The starting design is an 81-residue minibinder that lays two helices against a bacterial histidine kinase, or possibly one domain of it. Nonpolar side chains fill much of the interface, with salt bridges alongside them. Every structure and effect described here comes from a prediction model rather than an experiment, and real binding may differ.

Target: MAMRLSLLASQVEPHFLFNTLYGVRAYLGVIHSRLPRLAFRVDCADDLRHCAIPPLMLISLVENAVTHGIEPKKGAVEIVVNVARRQSEGQQQLLLTVADDGVGFGGSTGGNTSGSGIGLSNIRERLQHLYGGQASLSLTTRDGGGLQAGIVLPLQALPGKDH

Starting design: LKEEYEFFVKMYNEAEERNKRIYKRKEEAIKNAKSKKDKERLKKDYKELKRILAVEMAILLKIVLKAREAYIEELKEEANQ

The binder's first helix runs along the target from Ser10 to Val30. Its second crosses the target's Asn122 to His129 stretch and the surface around Leu56 and Glu63, ending near Arg34. Each mutant is made from the working design, the best so far, and compared with it.

## Position 18, serine

Q: The binder's Arg18, in the first helix, rests against target Glu13 but also lies near the positive target Arg126. Is predicted binding gained or reduced with Arg18Ser?

A: Gained, and the mutation enters the working design. Serine hydrogen-bonds to Glu13, and binder Ile22 picks up target Gln11. Relief of the repulsion between two arginines probably contributes.

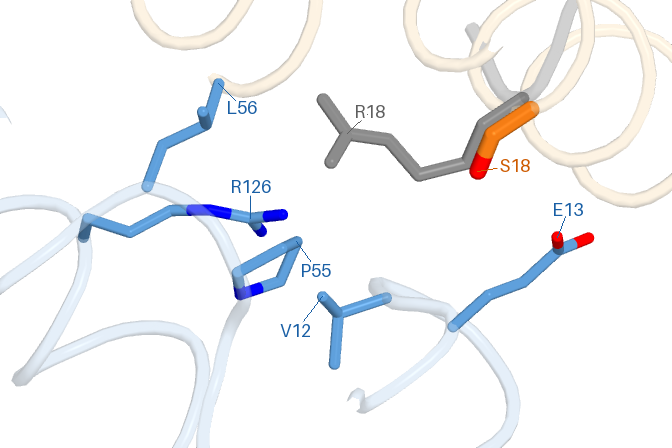
Arg18Ser, with the old side chain gray, the new one orange, and target residues including Glu13 and Arg126 blue. The close-ups each come from a single predicted structure, whose polar contacts are dashed; only those that persist from model to model count as bonds in the text.

## Position 8, leucine

Q: Binder Phe8, also in the first helix, sits against target Gly23, Ala26, Tyr27 and Ile59. If Phe8Leu were made, would binding be expected to suffer?

A: No, it is predicted to improve, so Leu8 is carried forward. Leucine keeps Gly23, Ala26 and Tyr27, while binder Met11 takes up Ile59 and binder Glu4 leaves target Val30. A somewhat smaller hydrophobic group may fit this surface more comfortably.

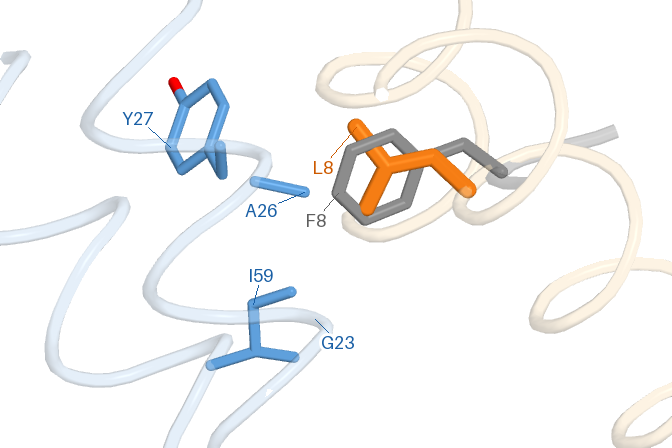
Phe8Leu beside target Gly23, Ala26, Tyr27 and Ile59.

## Position 7, leucine

Q: Next door, binder Phe7 lies on target Tyr22 and Gly23. Up, down, or flat: modelled binding after Phe7Leu?

A: Flat, so Phe7 stays. Leucine holds Tyr22 but loses Gly23, and binder Lys66 loses its hydrogen bond to target Thr67. Nonpolar contact with the tyrosine may be enough here.

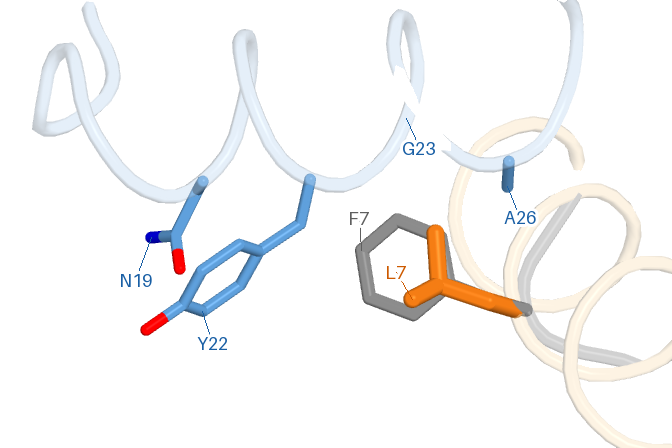
Phe7Leu with target Tyr22, Gly23 and their neighbours.

## Position 62, isoleucine

Q: In the second helix, binder Lys62 forms a salt bridge with target Glu63 and a hydrogen bond with Thr67. Lys62Ile: keep or toss?

A: Either, since predicted binding is about the same; the working design retains lysine. Isoleucine gives up both bonds and only grazes Glu63. Perhaps those bonds do little more than repay the cost of displacing water.

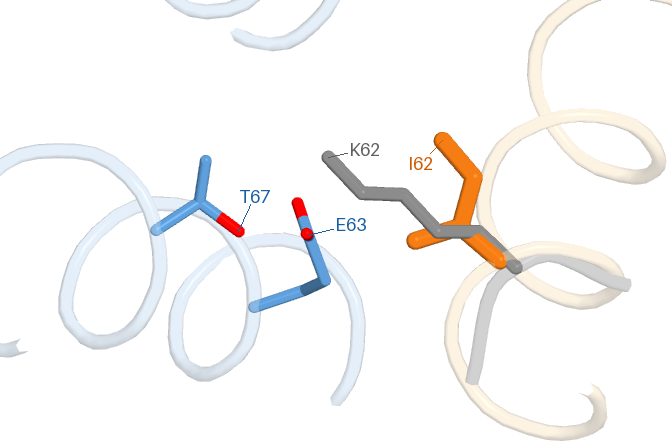
Lys62Ile opposite target Glu63 and Thr67.

## Position 51, alanine

Q: Binder Arg51, in the second helix, pairs its charge with target Glu125. Is computed binding gained or reduced with Arg51Ala?

A: Neither, and Arg51 remains. Alanine makes only a glancing contact with target Asn122, suggesting that this salt bridge is dispensable too.

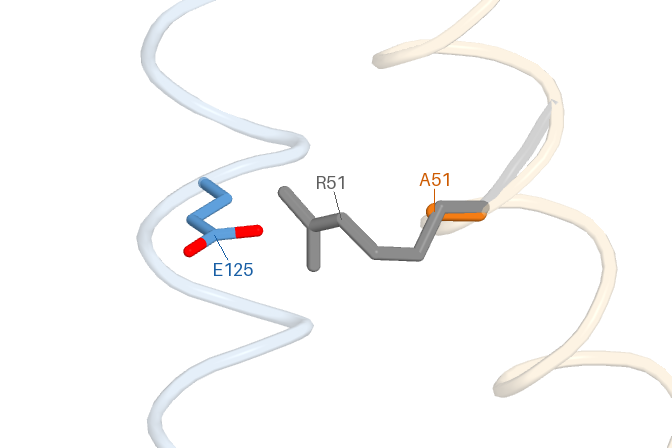
Arg51Ala near target Glu125.

## Position 8, alanine

Q: Binder Leu8 nestles against target Gly23, Ala26 and Tyr27. If Leu8Ala were made, would predicted binding suffer?

A: Yes, severely, and leucine stays. The mutant cannot be placed reliably on the target, so its contacts are unknown. A methyl group probably leaves too much of the patch uncovered, making leucine the best fit of the three sizes.

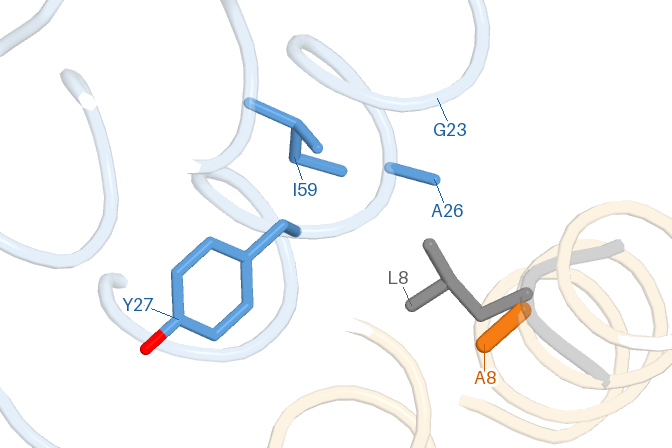
Leu8Ala, laid onto the working design's pose, with target Gly23, Ala26, Tyr27 and Ile59.

## Position 48, aspartate

Q: Binder Glu48, in the second helix, has no consistent partner on the target. Does predicted binding go up, go down, or stay flat after Glu48Asp?

A: It stays flat, and the mutation is dropped. Aspartate just brushes target His129. Shortening a loosely engaged side chain while keeping its charge seems to change little.

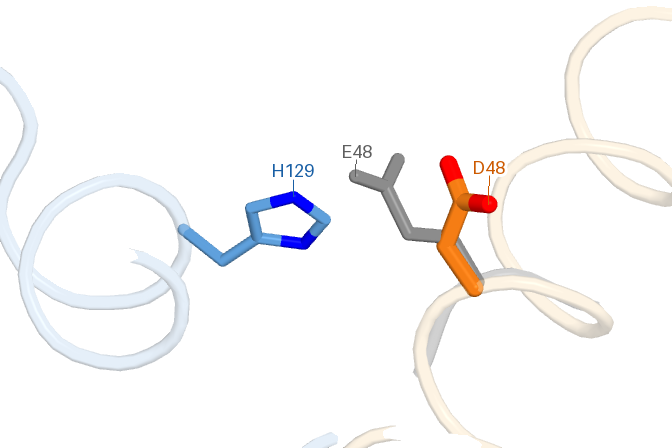
Glu48Asp near target His129.

## Position 67, leucine

Q: Late in the second helix, binder Ala67 touches target Val30. Ala67Leu: keep or toss?

A: Toss; modelled binding worsens. Leucine reaches target Tyr27 as well as Val30, but binder Leu8 loses Ala26 and Tyr27, and binder Leu1 loses target Ser33. The added bulk likely disturbs more valuable packing nearby.

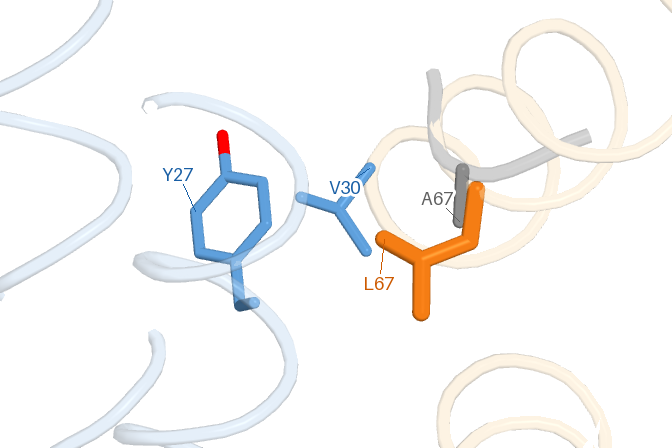
Ala67Leu against target Tyr27 and Val30.

## Position 51, glutamate

Q: Binder Arg51 still bridges to target Glu125. Is predicted binding gained or reduced with the charge reversal Arg51Glu?

A: Neither, so arginine remains. Glutamate loses the bridge and scarcely meets target Asn122. With positive, neutral and negative residues faring alike, this side chain can probably turn toward solvent.

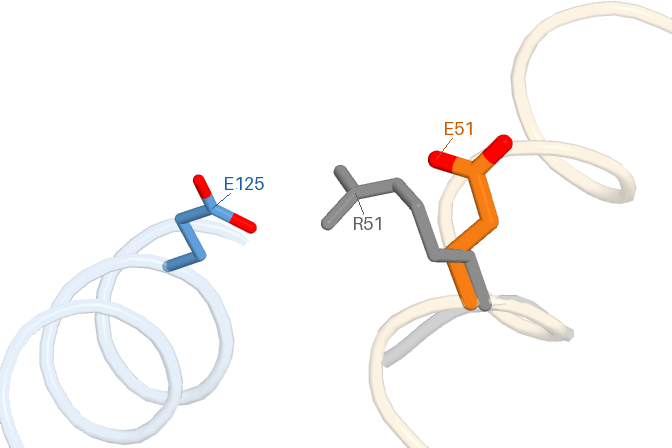
Arg51Glu near target Glu125.

## Position 59, valine

Q: The binder's own Ile59, midway along the second helix, leans on target Ser60 and Glu63. If Ile59Val were made, would computed binding suffer?

A: No, it would hold steady, and isoleucine is retained. Valine reaches both partners, so the extra carbon appears unnecessary.

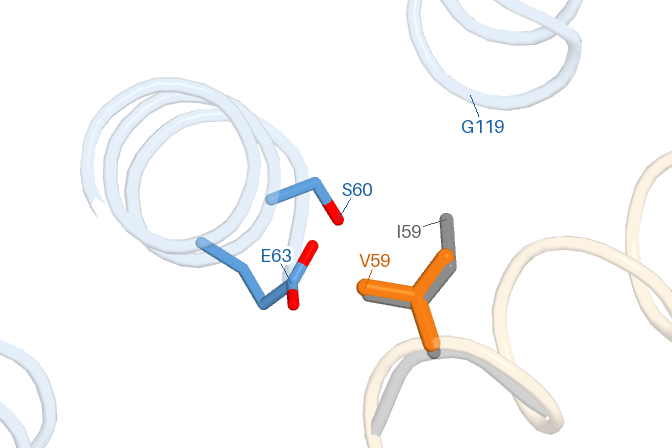
Ile59Val with target Ser60, Glu63 and Gly119.

## Position 48, arginine

Q: Binder Glu48 still lacks a lasting contact. Up, down, or flat: predicted binding after Glu48Arg?

A: Up, and Arg48 joins the working design. It lies against target His129. Its reach may help, as may its charge: in the starting design, Glu48 sits near the similarly negative target Glu125, a mismatch that aspartate would not remove.

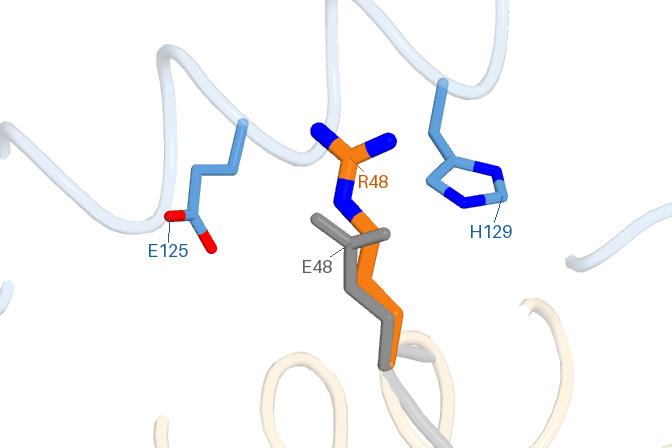
Glu48Arg beside target Glu125 and His129.

## Position 48, lysine

Q: Binder Arg48 now rests on target His129. Arg48Lys: keep or toss?

A: Either; expected binding hardly moves, and arginine stays. Lysine loses the His129 packing and only skims target Glu125. That suggests replacing a negative charge with a positive one matters more than touching the histidine.

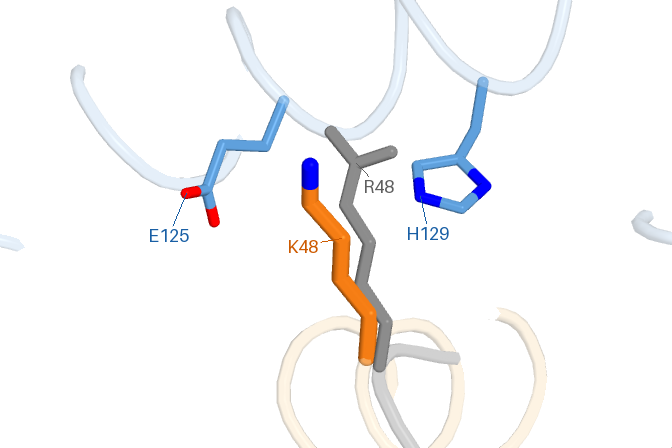
Arg48Lys beside target Glu125 and His129.

## Position 18, glutamine

Q: Binder Ser18 hydrogen-bonds to target Glu13. Is modelled binding gained or reduced with Ser18Gln?

A: Neither, so serine remains. Glutamine contacts target Val12 and Glu13 and hydrogen-bonds to the Glu13 backbone, while binder Ile22 loses Val12. Both neutral polar residues serve, which fits the idea that arginine's charge is the liability here.

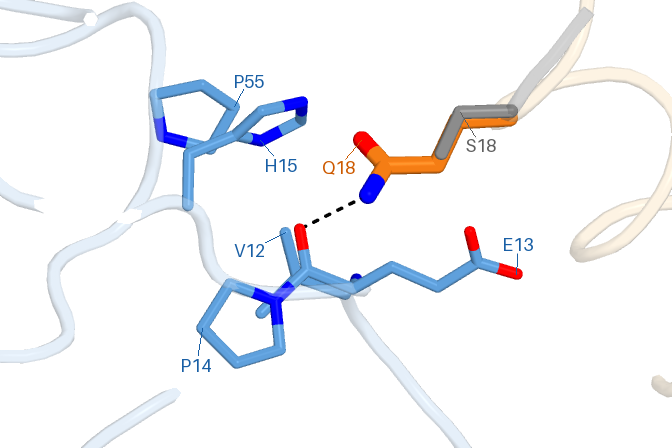
Ser18Gln among target residues including Val12 and Glu13.

## Position 1, glutamine

Q: Leu1, in the binder's opening loop, touches target Val30 and Ser33. If Leu1Gln were made, would predicted binding suffer?

A: No, it would hold steady, and Leu1 is kept. Glutamine retains Ser33, while binder Glu4 picks up Val30, possibly making up for the lost contact.

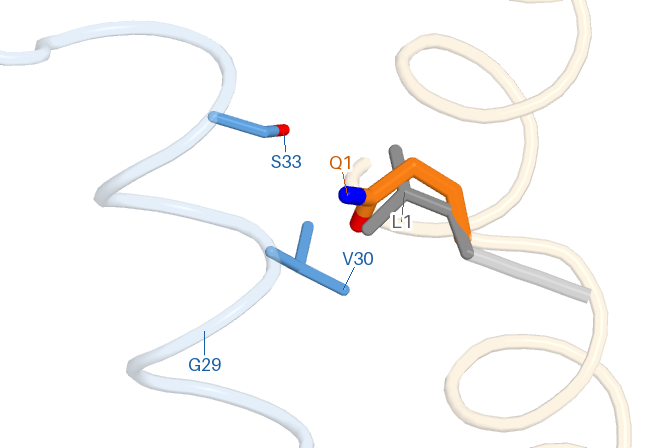
Leu1Gln with target Gly29, Val30 and Ser33.

## Position 70, threonine

Q: Binder Ala70, in the second helix, meets target Arg34. Up, down, or flat: computed binding after Ala70Thr?

A: Flat, and alanine stays. Threonine adds packing with target Val30 and a hydrogen bond to Arg34, but binder Val55 loses target Ile118. The gains and the loss may cancel.

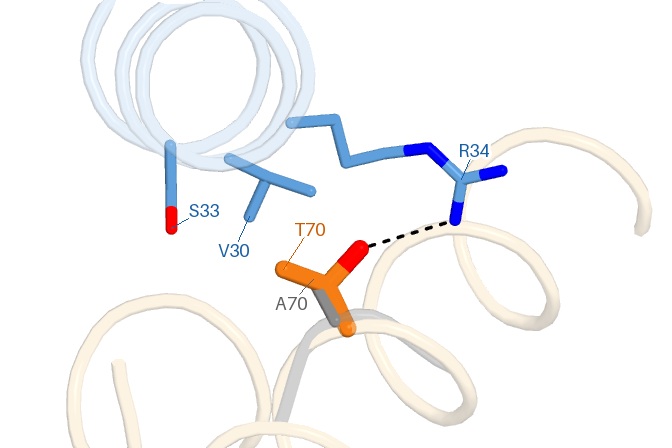
Ala70Thr beside target Val30, Ser33 and Arg34.

## Position 26, leucine

Q: Binder Lys26, in the first helix, makes only faint contact with target Ser10. Lys26Leu: keep or toss?

A: Toss; predicted binding worsens greatly. Leucine settles against target Leu5, and the contacts do not explain so large a loss.

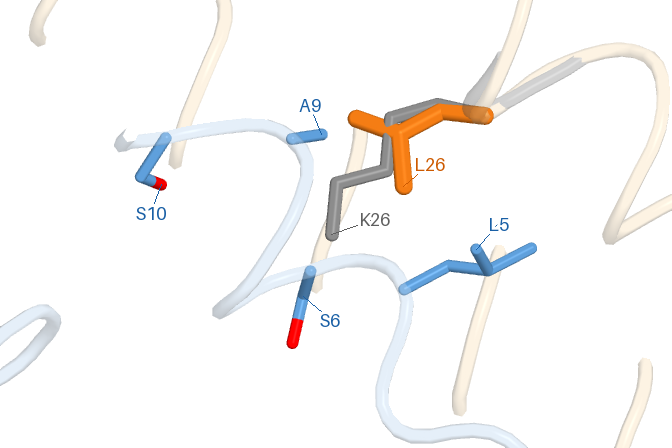
Lys26Leu with target Leu5, Ser6, Ala9 and Ser10.

## Position 1, serine

Q: Binder Leu1 still covers target Val30 and Ser33. Is predicted binding gained or reduced with Leu1Ser?

A: Neither, and leucine remains. Serine finds no stable partner, while binder Glu4 meets target Gly29 and binder Glu69 forms a salt bridge with target Arg34. As with glutamine, nearby residues seem able to compensate.

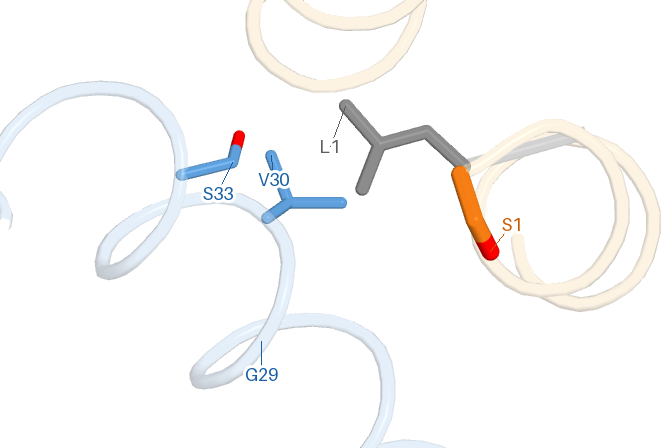
Leu1Ser with target Gly29, Val30 and Ser33.

## What this target wants

The best design overall is Phe8Leu/Arg18Ser/Glu48Arg. It is predicted to bind far better than the starting design, and its interface is modelled with confidence.

Final design: LKEEYEFLVKMYNEAEESNKRIYKRKEEAIKNAKSKKDKERLKKDYKRLKRILAVEMAILLKIVLKAREAYIEELKEEANQ

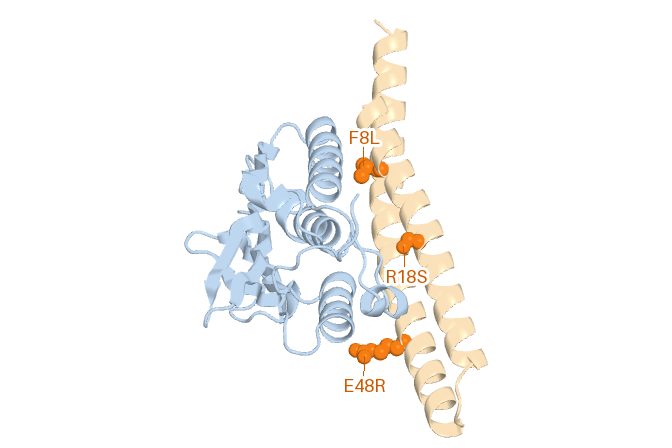
The final complex, with the target pale blue, the binder pale orange, and the Phe8Leu/Arg18Ser/Glu48Arg side chains as orange spheres.

The predictions favor a medium-sized hydrophobic residue at binder position 8, against target Gly23, Ala26 and Tyr27, together with a small residue at binder position 67. They also favor a neutral polar side chain at position 18, near target Glu13 and Arg126, and a positive one at 48, near target Glu125 and His129.

Binder Met11, Ile52, Val55, Leu60 and Ile63 supply further nonpolar packing, while Arg21, Arg25, Glu56 and Lys66 form salt bridges, though no mutant tests their importance. Binder positions 1, 7, 51, 59, 62 and 70 tolerate the substitutions tried, even where a salt bridge disappears.

The predictions argue against shrinking position 8 to alanine, enlarging 67 to leucine, or replacing Lys26 with leucine, and against arginine at 18 or an acid at 48. Side-chain size and the surrounding charge appear to be better guides here than simply adding contacts.